Client: The target is the transposon-transfer assisting protein from Clostridia: MDKKFTVEESNLICIFAGESRTEVIKDISRALKHLEEDALIELSGKVLEKLNGMSDEEFARIDLTAAE

The starting antibody Fv, numbered sequentially along each chain, is: VH: EVQLQQSGPELVKPGASVKVSCKASGYTSDGYIMYWVKQSHGKSLEWIGYIYFYFEIASYNQKFKGKATLTVDKSSSTAFMHLNSLTSEDSAVYYCARSQPGGQQIMAYWGQGTSVTVSS VL: DIVLTQSPASLAVSLGQRATISCKASQSVTYGGRSYLNWYQQKPGQPPKLLIYAASNLHSAIPARFSGSGSGTDFTLNIHPVQEEDAATYYCQQNGGHPLTFGGGTKLEIK

Predicted structure:
Amino acid sequence: MDKKFTVEESNLICIFAGESRTEVIKDISRALKHLEEDALIELSGKVLEKLNGMSDEEFARIDLTAAE
Amino acid sequence: EVQLQQSGPELVKPGASVKVSCKASGYTSDGYIMYWVKQSHGKSLEWIGYIYFYFEIASYNQKFKGKATLTVDKSSSTAFMHLNSLTSEDSAVYYCARSQPGGQQIMAYWGQGTSVTVSS
Amino acid sequence: DIVLTQSPASLAVSLGQRATISCKASQSVTYGGRSYLNWYQQKPGQPPKLLIYAASNLHSAIPARFSGSGSGTDFTLNIHPVQEEDAATYYCQQNGGHPLTFGGGTKLEIK
């Protein structure tokens, strides 16, 4: 598993970040239904793949507040 | 604390264009959504569209495609809405609003509004 | 488009009593157990102010006399006890589907 998110991935997660990995996955998946831009659709898919491939504990240790 | 400062009122003639600005302060992250909302006098609110500030990618209410164009200037933390080919039906107060940090995708913080009046 | 129908269009409520405002969506705005229905207060000359998000979550600094409930297509905003400063127009808004839509508003007067 890639152990960190890219800058773009972190900025996407910050938009949809909830309290838990599961909530973030849910929010991104719902937003994906409305996205029209191919680059953002592809980025969302990569983020979902990384989130699904990690544990809740691994997610809790990631610092998303530095994504700028 | 997040604050949104919009540009001042506009009085314009039919057929003209206007560009409304919305400057964000009090937070430096670009990971948010900026919404634009129209309110005609004494009427309900209409969502115009929103823009992912960091990505500069907009999504529009179909009703406003071709009428409104949303852009951002990241260096000044400012979002813009351009309205073209104005008619009297475009006279309204226009609001910007943004999401809060933490991904709630809601219109949590609102600008003061910009009055646009299209006179015949 | 998801149409949000608010009722009543206006109401007058005595100080200290309960105001109840309904919002009905033309199709469900509940997805994955979460209701994408928000409530705003707007006073004349002011922007809307977020009160409630996700049907029932009180936004920061909003008094506890405001509460929201409902799921699916039927939602309610309650104000109890009603105070003088609650005179305003209240809007529901959904972010469960595109386009995002608002209800027509409910004007609350204190009698």

Consultant: Every structure and outcome here comes from a computational prediction, and none from an experiment.

Client: What happens in the first trial, with VH I57W and VL N95L?

Consultant: The pair is expected to reduce affinity, so the starting design remains the current lead. There, VH I57 in CDR-H2 rests against target E37 and L40, and VL N95 in CDR-L3 makes a backbone hydrogen bond to target R30. The variant has no reliable pose, so crowding by tryptophan or leucine's lack of polarity is only a guess.

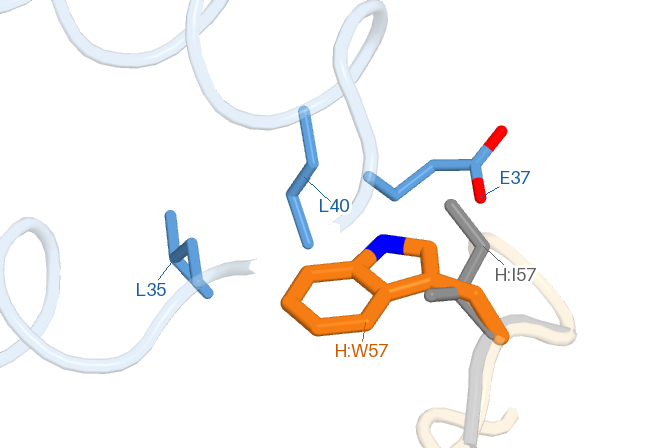
VH I57W, overlaid on the earlier pose near target L35, E37 and L40, with the old side chain gray, the new one orange and target residues blue. Dashes in these pictures mark polar contacts in a single prediction; only those that persist from model to model count as bonds in the text.

Client: What about VH D30N with VL G96D?

Consultant: Predicted affinity increases, and this becomes the current lead. VH 30 in CDR-H1 still grazes target N11 and now also A67, while VL 96 keeps its backbone hydrogen bond to target R30. Contacts explain little, though an acid near that arginine may be electrostatically favorable.

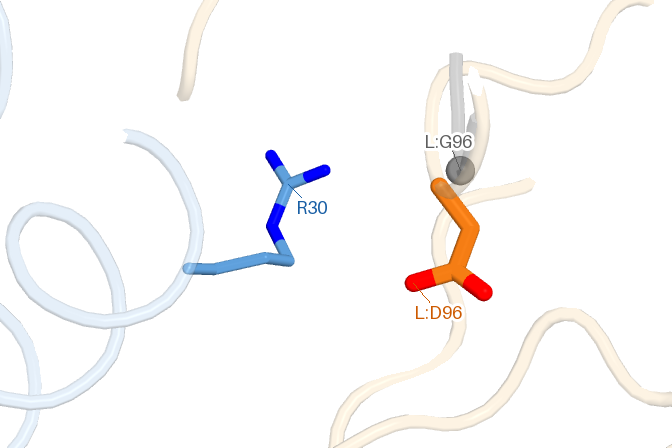
VL G96D beside target R30.

Client: And VL R34K with VL H98L?

Consultant: Predicted affinity is essentially unchanged, and neither is kept. In CDR-L1, VL R34 forms a salt bridge with target E23, and lysine reaches both E23 and D27. Leucine at VL 98 lies against target H34 as histidine does. Both replacements seem to fill the existing roles.

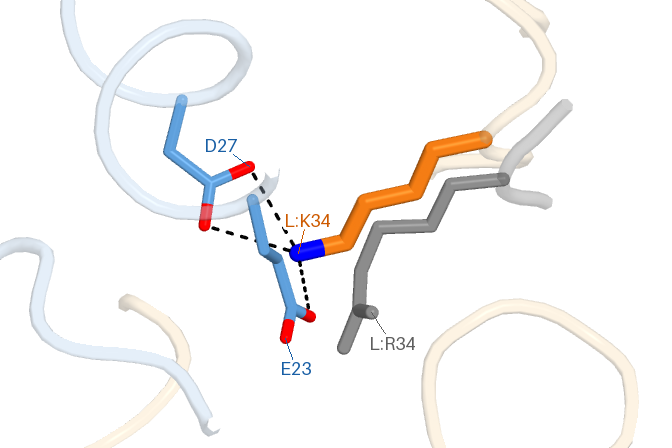
VL R34K with target E23 and D27.

Client: How do VH I57L and VL D96G fare?

Consultant: They come out behind in the prediction and are dropped. The leucine still meets target E37 and L40, and the glycine keeps the backbone bond to target R30, but VL N95 loses its own. This fits a useful aspartate at VL 96, although the leucine could share the blame.

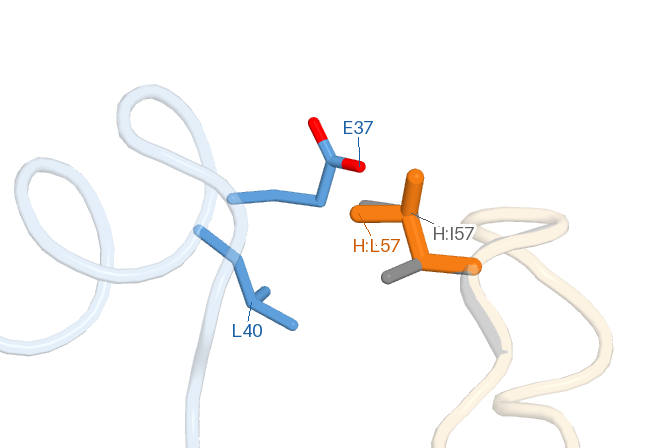
VH I57L with target E37 and L40.

Client: What does VH I57M with VH S59K do?

Consultant: It is expected to hurt, so the current lead stands. Methionine preserves contact with target E37 and L40. Where serine only brushes target H34, lysine bonds to its backbone and forms a salt bridge with E36. However, VL R34 loses target E23 and VL Y36 loses its hydrogen bond to D27, which may outweigh those gains.

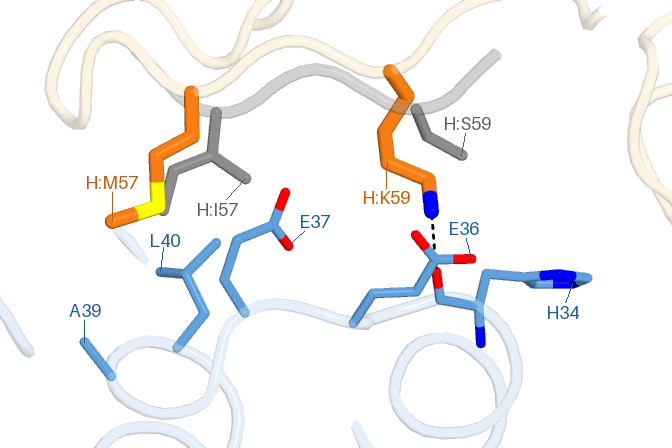
VH I57M and S59K with target H34, E36, E37, A39 and L40.

Client: Suppose VL R34K is paired with VL G97E?

Consultant: The calculation favors this, and both enter the current lead. The salt bridge from VL 34 moves from target E23 to D27. At VL 97, a glycine skimming target H34 becomes a glutamate that pairs with K33. That new charge pair is the likelier cause, since R34K was part of a neutral trial, but it is not isolated.

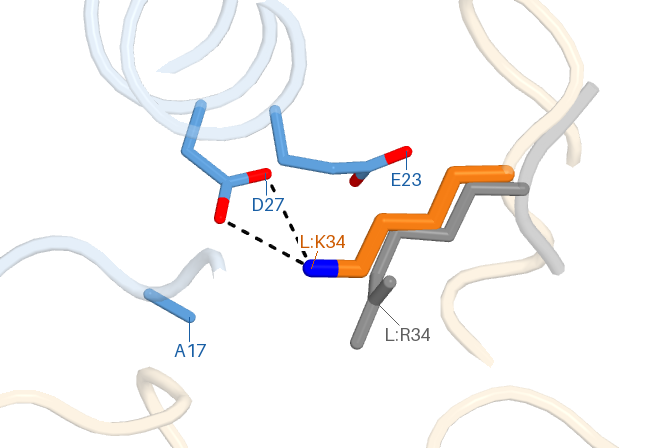
VL R34K with target A17, E23 and D27.

Client: What follows from VL Y36W and VL D96L?

Consultant: Predicted affinity decreases sharply, and both are discarded. In the current lead, VL Y36 hydrogen-bonds to target D27 and leans on R30, while the VL D96 backbone bonds to R30 and H34. No dependable pose emerges for the variant, but losing a hydroxyl and an acid plausibly suits this charged patch poorly.

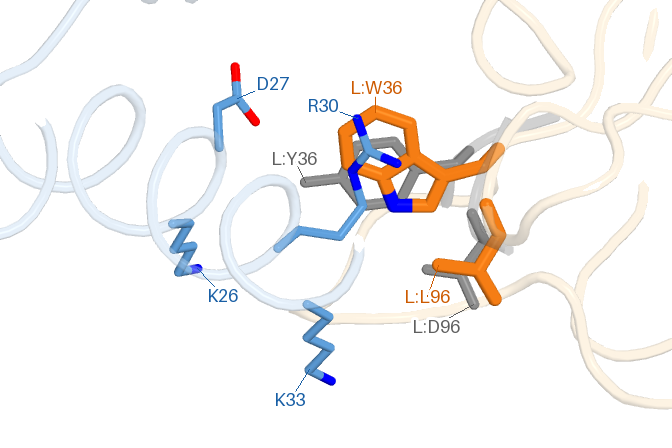
VL D96L and Y36W with target K26, D27, R30 and K33.

Client: How about VH G103F with VL N95R?

Consultant: The prediction is about level, and neither is adopted. Despite its size, phenylalanine in CDR-H3 only skims target C14, I15 and A17, much like glycine. Arginine at VL 95 gives up the backbone bond to target R30 and just grazes D27. Gains elsewhere, including a salt bridge from framework VH K65 to target E36, may compensate.

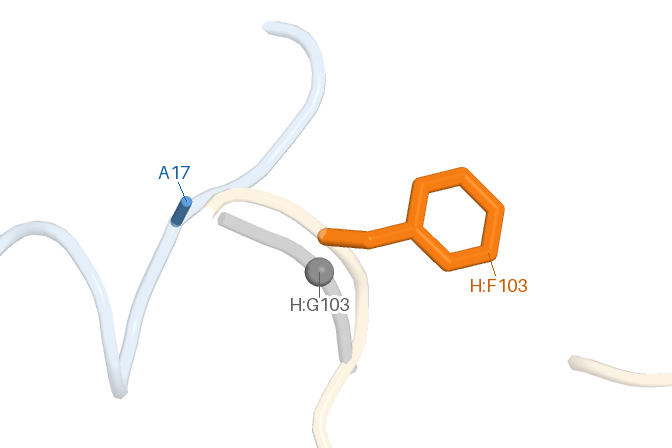
VH G103F near target A17.

Client: And VH I33D with VL Y31R?

Consultant: These are strongly disfavored by the calculation and left behind. VH I33 normally covers target I15, and VL Y31 lies against R30. With no trustworthy pose, I can only infer that a charge against hydrophobic I15, or an arginine facing another arginine, is costly.

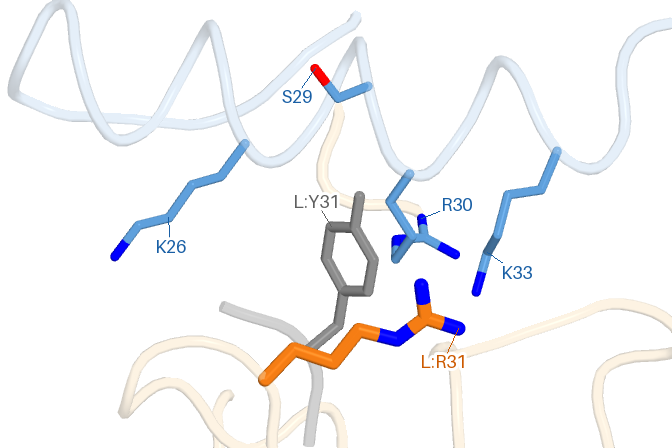
VL Y31R, overlaid on the earlier pose near target K26, S29, R30 and K33.

Client: What is the outcome for VH F55Y and VH I57A?

Consultant: Predicted affinity holds roughly steady, as does the current lead. Tyrosine retains the phenylalanine's contacts with target L12, I15, L40 and L43, loses N11, and adds hydrogen bonding to the backbone of E8 and L12. Alanine largely withdraws from target E37 and L40, so a gain and a loss may cancel.

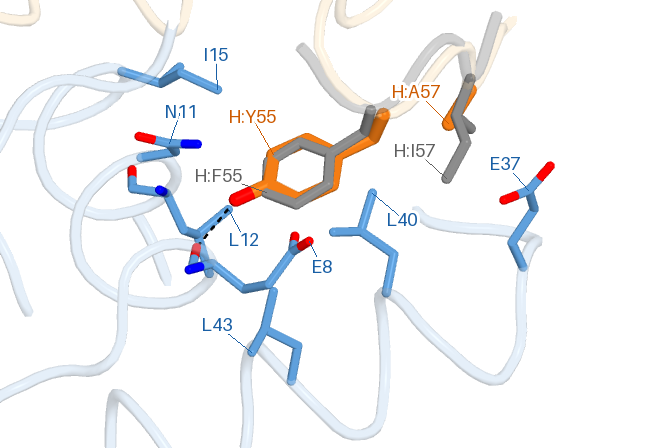
VH F55Y and I57A with target E8, N11, L12, I15, E37, L40 and L43.

Client: What about VH I57Q with VH Q105Y?

Consultant: They neither help nor hurt appreciably in the prediction, and are not retained. Glutamine at VH 57 still sits against target E37 and L40. VH Q105 contacts target F16 and hydrogen-bonds to D27 and R30, whereas tyrosine scarcely reaches R30. Neighbors may make up the difference: VH Q104 takes over F16, and VH G102 bonds to the target A17 backbone.

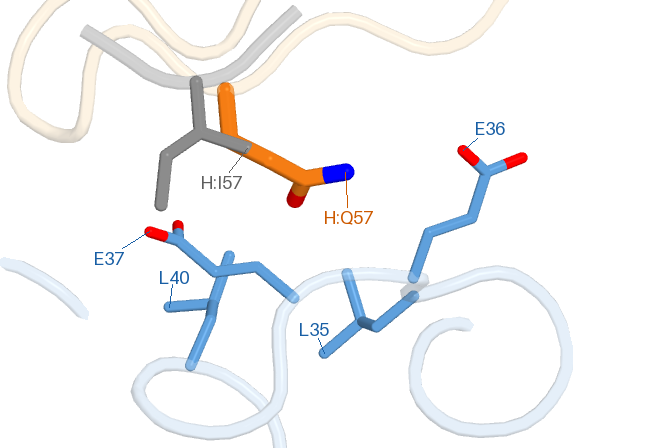
VH I57Q with target L35, E36, E37 and L40.

Client: How does VH N30S with VL E97F compare?

Consultant: This combination is expected to reduce affinity and is set aside. VH 30 merely shifts its light touch from target A67 and E68 to N11. Phenylalanine at VL 97 forfeits the salt bridge to target K33 and only brushes K33 and H34, again suggesting that the acid matters.

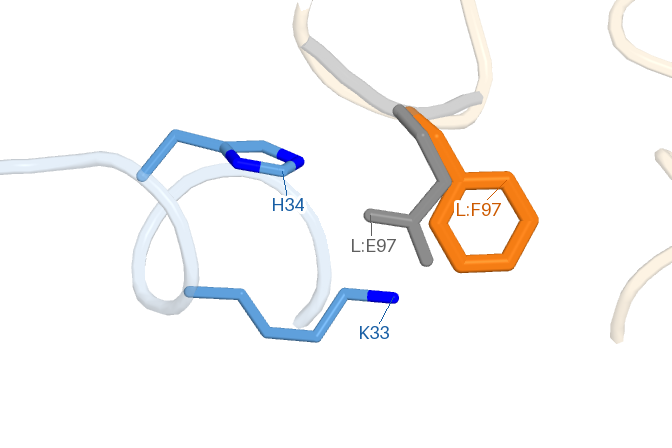
VL E97F with target K33 and H34.

Client: And VL G32L with VL N95D?

Consultant: They are expected to enhance affinity, and both join the current lead. Leucine keeps the backbone bond to target K26 and adds side-chain contact, presumably along the lysine's nonpolar stem. Aspartate keeps the backbone bond to target R30 and puts negative charge nearby. VL D96 loses its bond to R30, but VH Q105 gains target I15 and VL Y31 gains S29. Either substitution could be responsible.

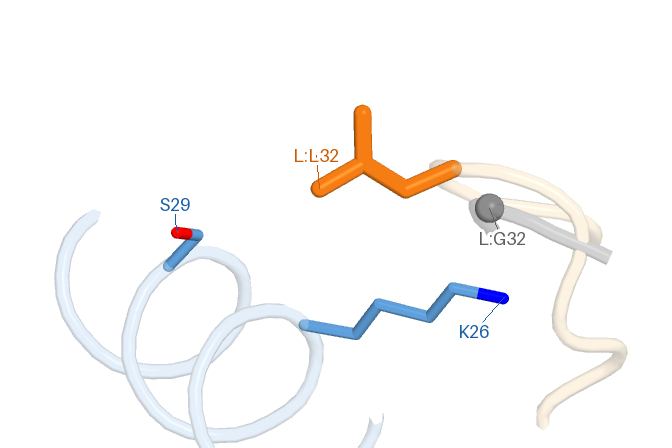
VL G32L with target K26 and S29.

Client: What happens with VH Y52I and VL Y31V?

Consultant: Predicted affinity decreases steeply, so neither stays. VH Y52 spans target I15, F16, L35 and L40, while isoleucine reaches only I15. VL Y31 covers target S29, R30 and K33, while valine just grazes K26. CDR-H3 also loses bonds to the target C14 and I15 backbone. The smaller side chains apparently cannot cover what the rings do.

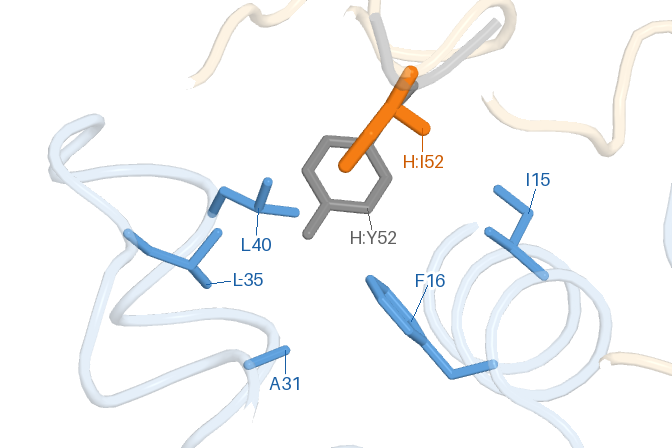
VH Y52I with target I15, F16, A31, L35 and L40.

Client: And VL Y31V with VL D95E?

Consultant: That comes out far behind in the prediction, leaving the current lead in place. Valine again makes only glancing contact, and the longer acid loses the backbone bond to target R30. VH Q105 loses contacts with target I15 and D27, and a new salt bridge from VL D96 to R30 does not rescue the design. Y31 looks important, although it is never changed alone.

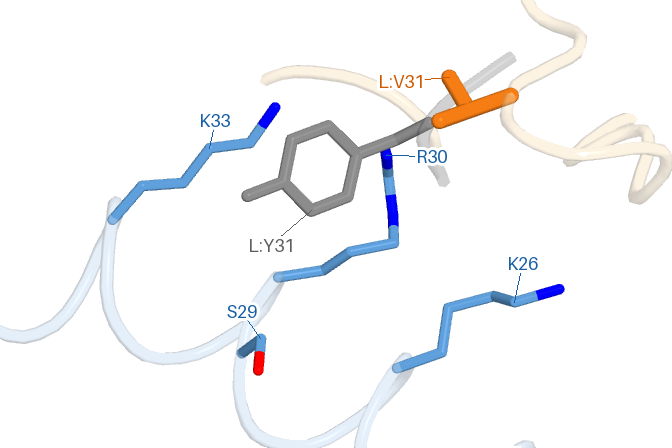
VL Y31V with target K26, S29, R30 and K33.

Client: Which design is best overall?

Consultant: The one carrying VH D30N and VL G32L, R34K, N95D, G96D and G97E. It comes out far ahead of the start in the prediction, with moderate confidence in the modelled interface: VH: EVQLQQSGPELVKPGASVKVSCKASGYTSNGYIMYWVKQSHGKSLEWIGYIYFYFEIASYNQKFKGKATLTVDKSSSTAFMHLNSLTSEDSAVYYCARSQPGGQQIMAYWGQGTSVTVSS VL: DIVLTQSPASLAVSLGQRATISCKASQSVTYLGKSYLNWYQQKPGQPPKLLIYAASNLHSAIPARFSGSGSGTDFTLNIHPVQEEDAATYYCQQDDEHPLTFGGGTKLEIK

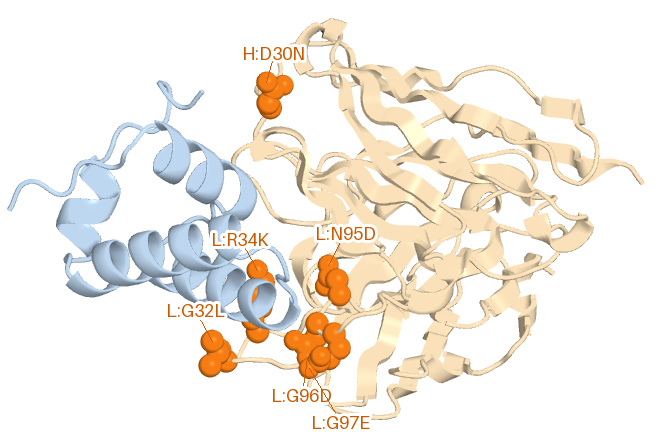
The final complex, with the target pale blue, the binder pale orange and side chains that differ from the start as orange spheres.

Client: So what does this target want from a binder?

Consultant: The predictions favor hydrophobic and aromatic side chains at VH I33, Y52 and F55, covering the target patch of L12, I15, F16, L35, L40 and L43. On the charged face, they favor acids at VL 95 to 97 near target R30 and K33, and a base at VL 34 for E23 and D27. They also favor tyrosines at VL 31 and 36 against R30, and leucine at VL 32 against K26. VH Q105 links the two regions, though it appears replaceable, and no tested alternative to VH I57 accompanies a gain.

They disfavor shrinking VH Y52 or VL Y31, placing charge against target I15, and swapping the CDR-L3 acids for hydrophobic residues. Because substitutions come in pairs throughout, each single-position preference is an inference.